Biochemist: The target is a sigma-70 family RNA polymerase sigma factor from a Flavobacteriales bacterium, possibly just one domain: MLIANSSLLERCIRRPADTAAQFELYKVLRDALLSVAYRYERDALQRKAMVNAAFLKILDHLPDKHPDAPFEAWCRRIMINTVLNEQRNNRRANGLGHGRHVELADHHAPSDLNGAEEMIQTEQLRHMMDRLPSVTREVFNLYAIDGWKHKEIAAALDISEGTSKWHVSHARQALREMLGEELRSHLKLRIA

The starting minibinder is: DDELEKLLKKIERKLKKADPDNEEDVVEVLIEIFDDLLEYIFDLPFLNKEKIRKAIESVEKLVDKFPLSPKIRKDFKKTMRKLAKILLSLFDFS

Modelled complex:
Amino acid sequence: MLIANSSLLERCIRRPADTAAQFELYKVLRDALLSVAYRYERDALQRKAMVNAAFLKILDHLPDKHPDAPFEAWCRRIMINTVLNEQRNNRRANGLGHGRHVELADHHAPSDLNGAEEMIQTEQLRHMMDRLPSVTREVFNLYAIDGWKHKEIAAALDISEGTSKWHVSHARQALREMLGEELRSHLKLRIA
Amino acid sequence: DDELEKLLKKIERKLKKADPDNEEDVVEVLIEIFDDLLEYIFDLPFLNKEKIRKAIESVEKLVDKFPLSPKIRKDFKKTMRKLAKILLSLFDFS
């Protein structure tokens, strides 16, 4: 992610609002925020909405950001908290309605075997992650990828630290087994 | 980095015990090396792109010193590239 310069950030804090500066900051941050949201939310429209909500929170809290806090990490934390809060709210307010297979439902994919195989390879770990129970996957993302401590995860998800540790251990074991099986099969098939 | 050195020493010992003229023995050792590498990666407290890349590269360099048939060497490198692509996709999306 490109680092937003301090001049741009100062313009985003000023009042009255500098909407041009705010839009420039949005362009700097959008793809990084989407990348974080992608690991937690599968619905593309929900991801876009969550990114927009997170960006507004970034703007609102930017004047209060501690100068020593790294900007990128601070934004990522706001993005993750936004996703977790919105998912909690969505579960209580209504269910997400449709069992659409987003990638398959796009039906743009030409079906040549080489192109299909390359796409499957680039998304294989995501598919392995999807086989995990949803809470296990979420705890693993928070801990192993986003660097949250077990105490923070426990508070955010309303589980014990011991339960958070169990989910991480379970996810690591399952992913290692799934990936190990895939690689052993790939090597033995190629050589035999 | 201490854990990476332990991994590499473990792999080196396995490679030295392998019979390079017995292809099935070599394939089984390479499978064990994948298992050891995956254990190292998934035991990292924080999954880090640079540590993953370094581990994969270090293991490849170590295996490159071992006399492998051209077919086994090609297939091992292809499998290592597949592993790298899969693991690093966790941090990126398209």
């Amino acid at each position: 992610m490109l680092i937003a310069n301090s001049s741009l950030l100062e313009r985003c804090i000023r009042r009255p609002a500098d909407t041009a500066a705010q839009f420039e900051l949005y362009k700097v941050l959008r793809d990084a925020l989407l990348s974080v949201a992608y690991r937690y939310e599968r619905d593309a429209l929900q991801r876009k909405a969550m990114v927009n909500a997170a960006f507004l929170k970034i703007l609102d809290h930017l004047p209060d950001k501690h100068p020593d806090a790294p900007f990128e990490a601070w934004c990522r934390r706001i993005m993750i908290n936004t996703v977790l809060n919105e998912q909690r709210n969505n579960r209580r307010a209504n269910g997400l309605g449709h069992g659409r297979h987003v990638e398959l439902a796009d039906h743009h994919a030409p079906s040549d075997l080489n192109g299909a195989e390359e796409m499957i390879q680039t998304e294989q770990l995501r598919h392995m992650m999807d086989r995990l129970p949803s809470v296990t996957r979420e705890v693993f993302n928070l801990y192993a990828i986003d660097g949250w401590k077990h105490k923070e995860i426990a508070a955010a998800l309303d589980i014990s630290e011991g339960t958070s540790k169990w989910h991480v251990s379970h996810a690591r074991q399952a992913l290692r087994e799934m990936l190990g099986e895939e690689l052993r099969s790939h090597l033995k098939l190629r050589i035999a | 980095d201490d854990e990476l050195e332990k991994l590499l020493k473990k792999i080196e010992r396995k490679l030295k015990k392998a019979d390079p003229d017995n292809e099935e023995d070599v394939v089984e050792v390479l499978i064990e090396i994948f298992d050891d590498l995956l254990e190292y990666i998934f035991d990292l407290p924080f999954l880090n792109k640079e540590k993953i890349r370094k581990a994969i590269e270090s293991v490849e360099k170590l295996v490159d010193k071992f006399p492998l048939s051209p077919k086994i060497r090609k297939d091992f490198k292809k499998t290592m590239r597949k592993l790298a692509k899969i693991l690093l996709s966790l941090f990126d999306f398209s």

Structural biologist: All structures and outcomes here come from computation, not experiment.

Biochemist: The first candidate changes the starting binder, our reference, by L38F, F46Y and F76L. Does the modelled complex tighten or loosen?

Structural biologist: It loosens. Binder F46, in a loop, rests against target I145, D146 and G147, whereas tyrosine only grazes A144, so the added hydroxyl may fit poorly. Binder F38 keeps leucine's contacts, and position 76 hardly participates either way. Binder D35 also loses its salt bridge to target R184.

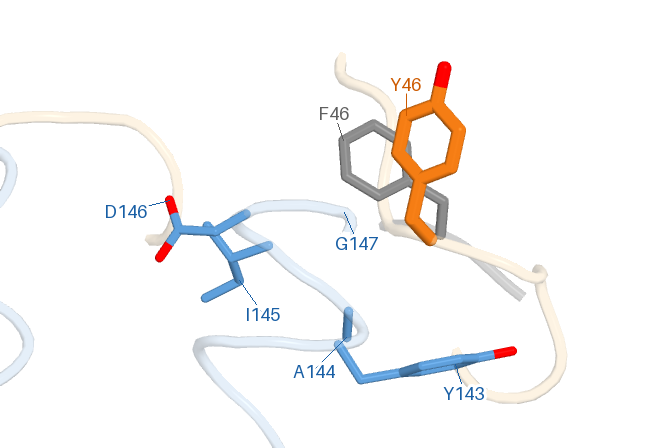
F46Y beside target I145, D146 and G147, with the old side chain gray, the new one orange and target residues blue. Only one of the repeated predictions is pictured each time, with dashes for its possible hydrogen bonds; the description keeps to bonds found in a majority of the models.

Biochemist: Is the binder improved by F76L, K82I and F91M?

Structural biologist: It appears not; predicted binding worsens. On binder helix 4, K82 forms a salt bridge with target E182, which isoleucine cannot do. Methionine at binder 91 also gives up the ring's contact with target I145. Either loss could matter.

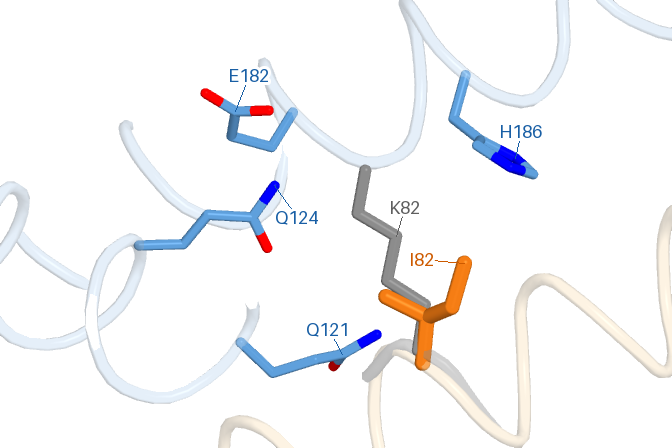
K82I with target E182 and H186.

Biochemist: I'm tempted to drop the candidate with E28W, F42Q and I72F. Would I miss a better binder?

Structural biologist: No, predicted binding declines sharply, and no reliable complex emerges. In the reference, F42 on binder helix 2 lies against target L175, R176 and L179. Polar glutamine probably suits that greasy patch poorly, though the bulkier residues at binder 28 and 72, near target K188 and I191, could contribute.

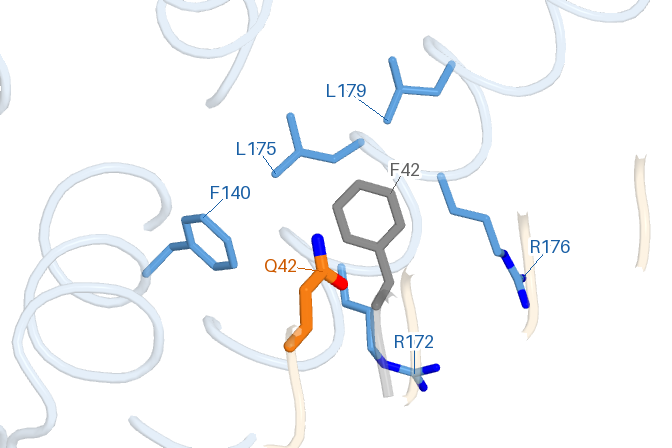
F42Q with target L175, R176 and L179.

Biochemist: Do F46V and L47I tighten or loosen the modelled complex?

Structural biologist: They tighten it, and this becomes the reference. Binder I47 preserves leucine's contacts with target F140 and A144, including the backbone hydrogen bond to A144. Binder V46 only brushes the surface that phenylalanine covered. The contacts don't explain the gain, though two beta-branched residues might steady the loop.

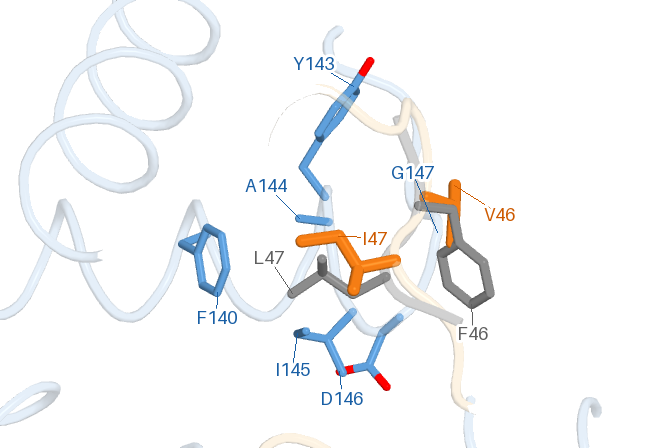
F46V and L47I with target F140, A144, I145 and G147.

Biochemist: Do L44A, L83V and L90F improve the binder?

Structural biologist: It appears not; predicted binding is much worse. Shortening binder L83 to valine loses target L179, which may leave a hydrophobic gap. Binder A44 keeps the backbone hydrogen bond to target R172. Binder F90 still meets target L125 and I145, though its ring might crowd them.

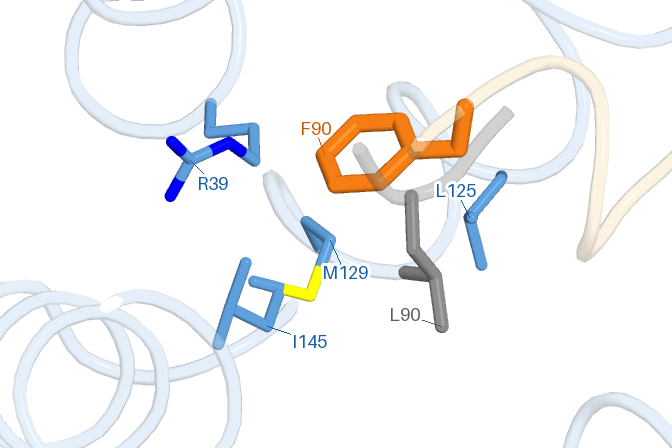
L90F with target L125 and I145.

Biochemist: Would I lose a better binder by skipping F42T, L44E and L90F?

Structural biologist: No, the prediction is far worse, with no trustworthy arrangement of the two chains. Threonine shrinks the binder's hydrophobic contact at 42, glutamate adds charge to the loop beside target R172, and the ring returns at binder 90. I can't separate their effects.

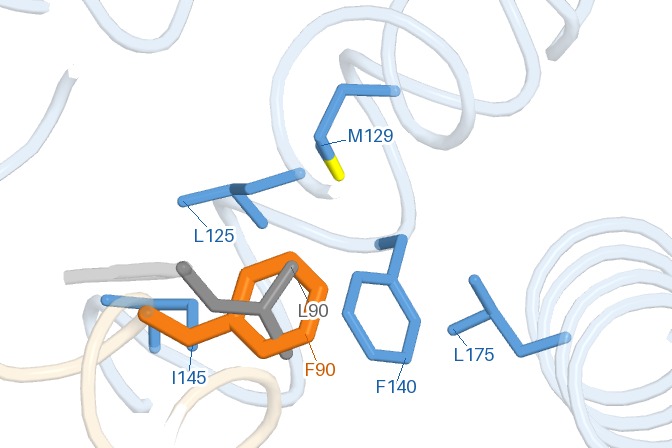
L90F with target L125, F140 and I145.

Biochemist: What do F42Y, T79V and F93L do to the modelled complex?

Structural biologist: They loosen it greatly, leaving its geometry uncertain. Tyrosine brings a hydroxyl to the hydrophobic patch around binder 42. Valine cannot make binder T79's hydrogen bond to target H186, and leucine replaces the binder ring lying against target Y38, R39 and L125. Any of these might be responsible.

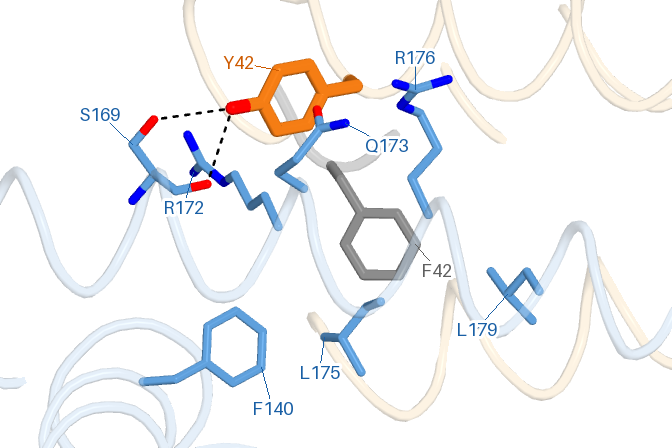
F42Y with target R172, L175, R176 and L179.

Biochemist: Is the binder improved by K85N, I86L and S89A?

Structural biologist: It appears so in the model, and all three carry forward. They sit together on binder helix 4. N85 adds a hydrogen bond to target Q121, which lysine merely leaned against. Binder L86 reaches target Q121 and L125 as well as isoleucine's partner, L179. Binder A89 settles against target T122 and L125, where serine made only glancing contact. The group plausibly fits this target helix more closely.

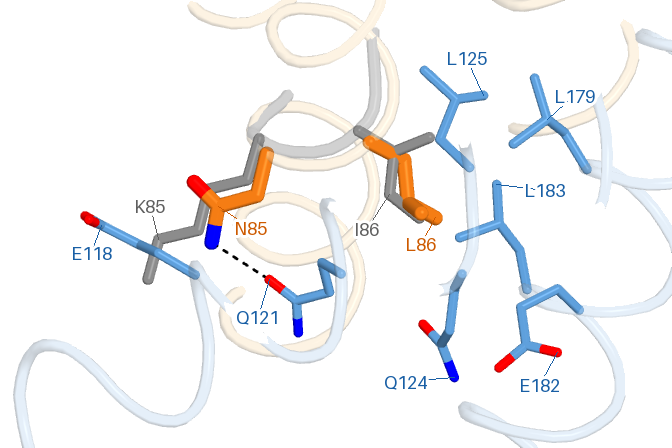
I86L and K85N with target Q121, L125 and L179.

Biochemist: I'm inclined to leave out F76R, L86Y and S94Y. Is that a missed opportunity?

Structural biologist: No, expected binding falls steeply, and the binder can't be placed with confidence. Its L86 fits among target Q121, L125 and L179, where tyrosine may be too large. Binder 76 and 94 have little or no target contact in the reference, but arginine at 76 could disturb the binder's own fold.

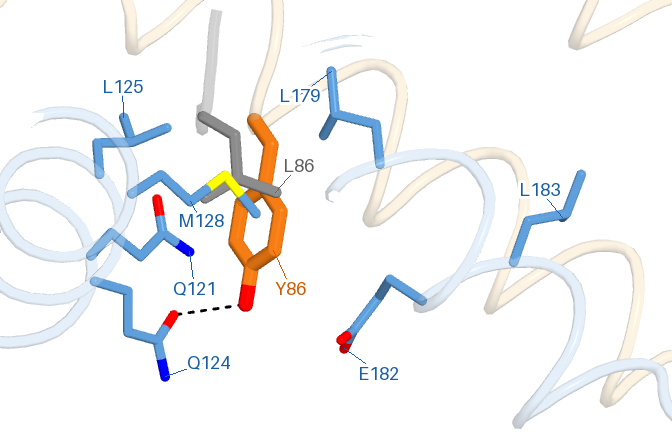
L86Y with target Q121, L125 and L179.

Biochemist: Do I47A and A89R tighten or loosen things in the model?

Structural biologist: They loosen the complex severely, with no dependable structure to inspect. Alanine removes most of the binder side chain that meets target F140 and A144, while arginine puts a long, charged group where binder A89 sits against target T122 and L125. A cavity, crowding or both could explain it.

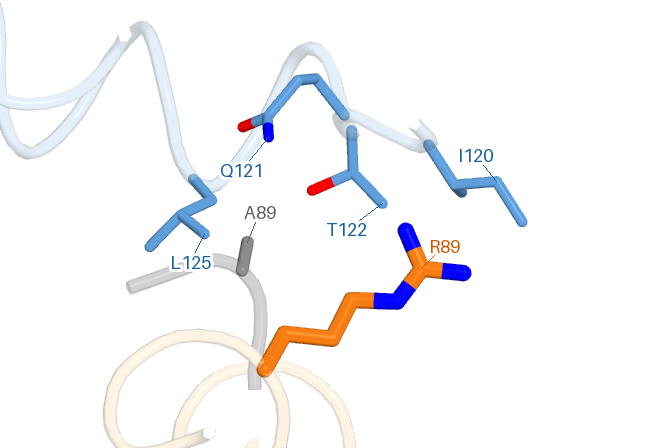
A89R with target T122 and L125.

Biochemist: Do L38F and F93L make a better binder?

Structural biologist: It appears not; predicted binding is far worse, again without a credible complex. Binder L38 touches target L179, and both candidates with phenylalanine there lose ground. So do both with leucine at binder 93, where the reference's ring now spans target Y38, R39, R126 and M129. Neither change appears alone, so blame remains uncertain.

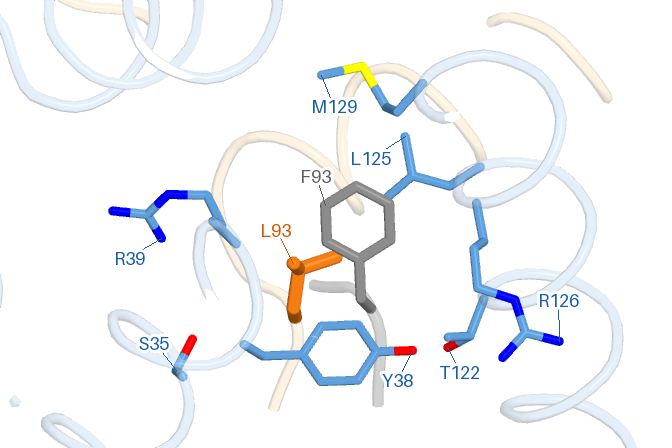
F93L with target Y38, R39, R126 and M129.

Biochemist: Would dropping V27L and D43E cost me a better binder?

Structural biologist: No, it is predicted to bind about the same, so the reference stands. Binder 27 trades target I191 for L187 and K188, perhaps an even exchange. Either acid at binder 43 only skims target R172.

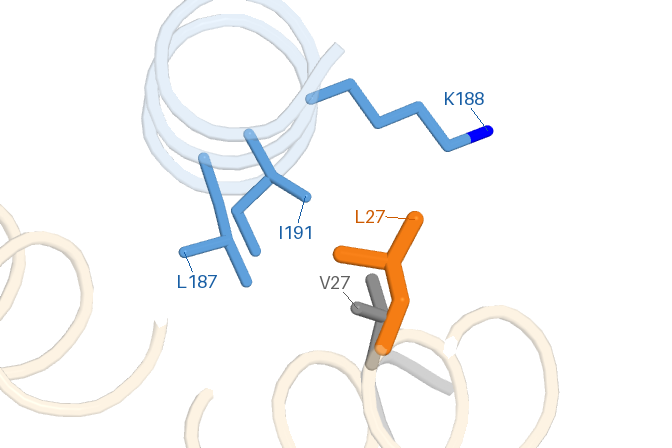
V27L with target L187, K188 and I191.

Biochemist: Does the modelled complex tighten or loosen with V26I, F34L and F93P?

Structural biologist: It tightens, giving a new reference. Binder P93 loses target M129 but keeps Y38, R39 and R126, and gains a backbone hydrogen bond to R126. Proline may fix the tail's shape in a way leucine cannot. Binder 26 stays off the interface. Binder L34 touches target L183 and L187 more lightly than phenylalanine, while binder L38 and T79 respectively pick up those residues, so repacking may help too.

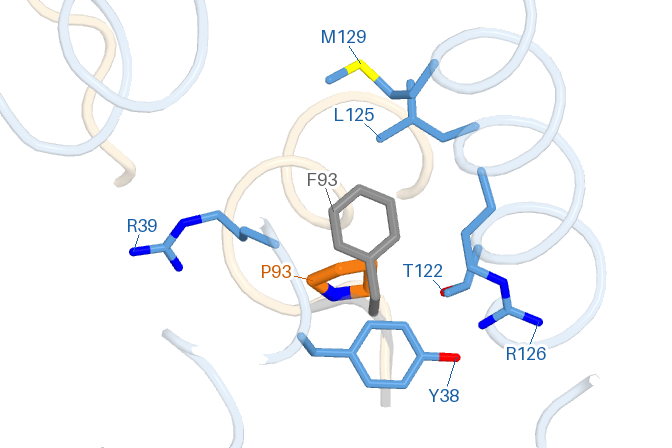
F93P with target Y38, R39 and R126.

Biochemist: Is the binder improved by F42L and K78A?

Structural biologist: It appears not; the prediction is about level, and we keep the reference. Binder L42 loses target F140 and L179 but retains L175, R176 and the backbone hydrogen bond to R172. Alanine removes binder K78's positive charge beside target R190, which might offset that loss. Given the glutamine, threonine and tyrosine candidates, I infer that position 42 prefers a sizeable, wholly nonpolar side chain.

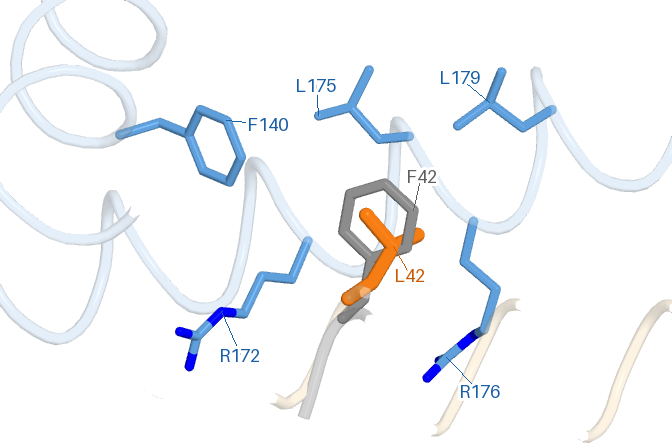
F42L with target F140, L175, R176 and L179.

Biochemist: I'm tempted to drop L44I, D75N and F76Y. Would I be missing an improvement?

Structural biologist: No, predicted binding declines. Binder N75 gains a hydrogen bond to the backbone of target L187 but forfeits aspartate's salt bridge with R190. The bridge from binder E28 to target K188 goes too. Binder 44 and 76 keep their contacts, so lost charge pairing is a plausible cause.

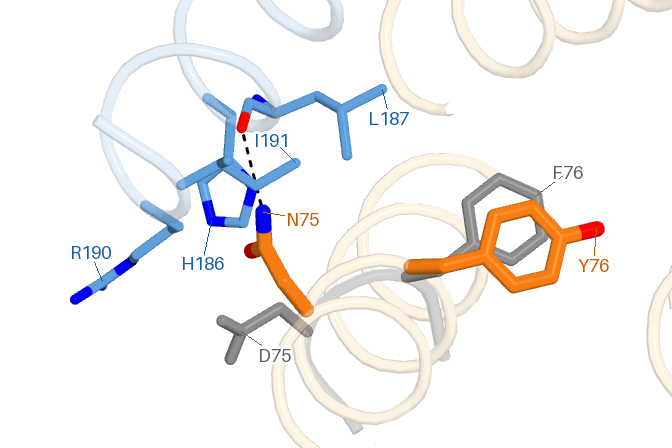
D75N and F76Y with target L187, R190 and I191.

Biochemist: Do D35Q, A89Q and S94F tighten or loosen the modelled complex?

Structural biologist: They loosen it. Binder Q35 loses the salt bridge to target R184, and binder F94 shifts from serine's partner, target Y38, to target L34 and S35. Binder Q89 hydrogen-bonds to the target backbone at Q121, T122 and L125, yet binder N85 loses its bond to Q121. New hydrogen bonds need not repay what they displace.

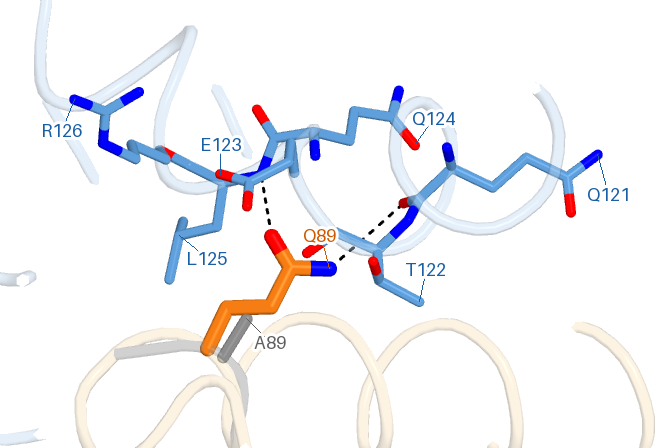
A89Q with target Q121, T122 and L125.

Biochemist: Is the binder improved by L90I and F91Y?

Structural biologist: It appears not; predicted binding worsens greatly. Binder I90 keeps target L125 and I145 but exchanges F140 for R39. Binder Y91 still meets I145 but loses its backbone hydrogen bond to R39. Salt bridging from binder E28 to target K188 also disappears. This hydrophobic corner seems sensitive to shape, though these shifts may not explain so large a drop.

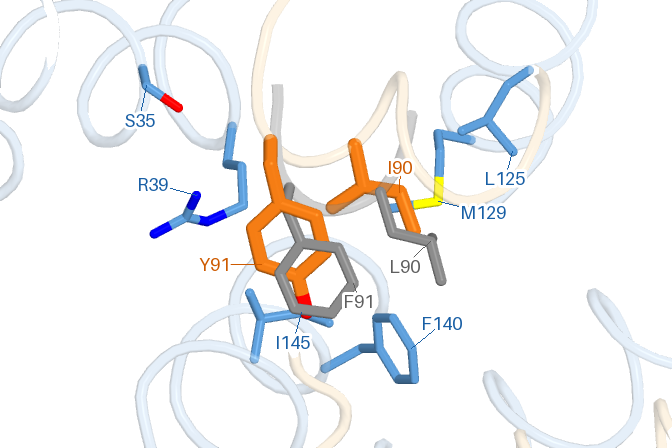
L90I and F91Y with target R39, L125, F140 and I145.

Biochemist: Which design comes out best overall?

Structural biologist: The one carrying V26I, F34L, F46V, L47I, K85N, I86L, S89A and F93P. It is predicted to bind far better than the start, with a confidently modelled interface: DDELEKLLKKIERKLKKADPDNEEDIVEVLIEILDDLLEYIFDLPVINKEKIRKAIESVEKLVDKFPLSPKIRKDFKKTMRKLANLLLALFDPS

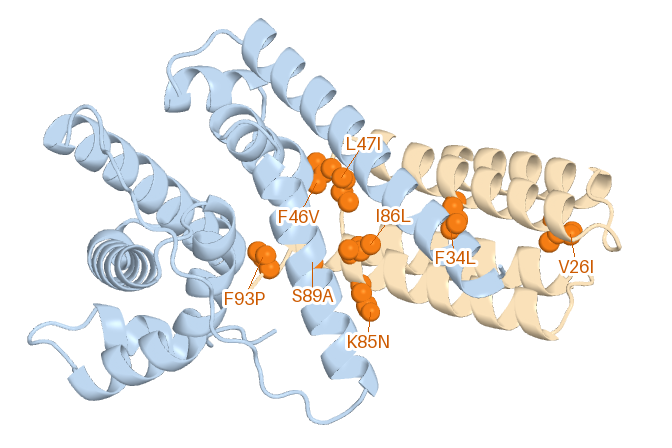
The whole final complex, with the target pale blue, the binder pale orange and side chains that differ from the start as orange spheres.

Biochemist: So what does this target want from a binder?

Structural biologist: The predictions favor a closely fitted hydrophobic center, bearing in mind that the changes always come in groups. That means leucines at binder 38, 83, 86 and 90 against target L125, F140, I145, L179 and L183, with phenylalanine, or perhaps leucine, at binder 42. They favor valine and isoleucine at binder 46 and 47 along target A144 to G147, a small alanine at binder 89, and phenylalanine at 91 and proline at 93 near target R39.

Around that center, they favor binder acids E28, D35, E39 and D75 facing target K188, R184, R176 and R190, respectively. Binder K82 pairs with target E182, while binder T79 and N85 hydrogen-bond to target H186 and Q121.

They argue against polar groups at binder 42, aromatic rings at 38, 86 or 90, shorter side chains at 47 or 83, long ones at 89, leucine at 93, and giving up the salt bridges.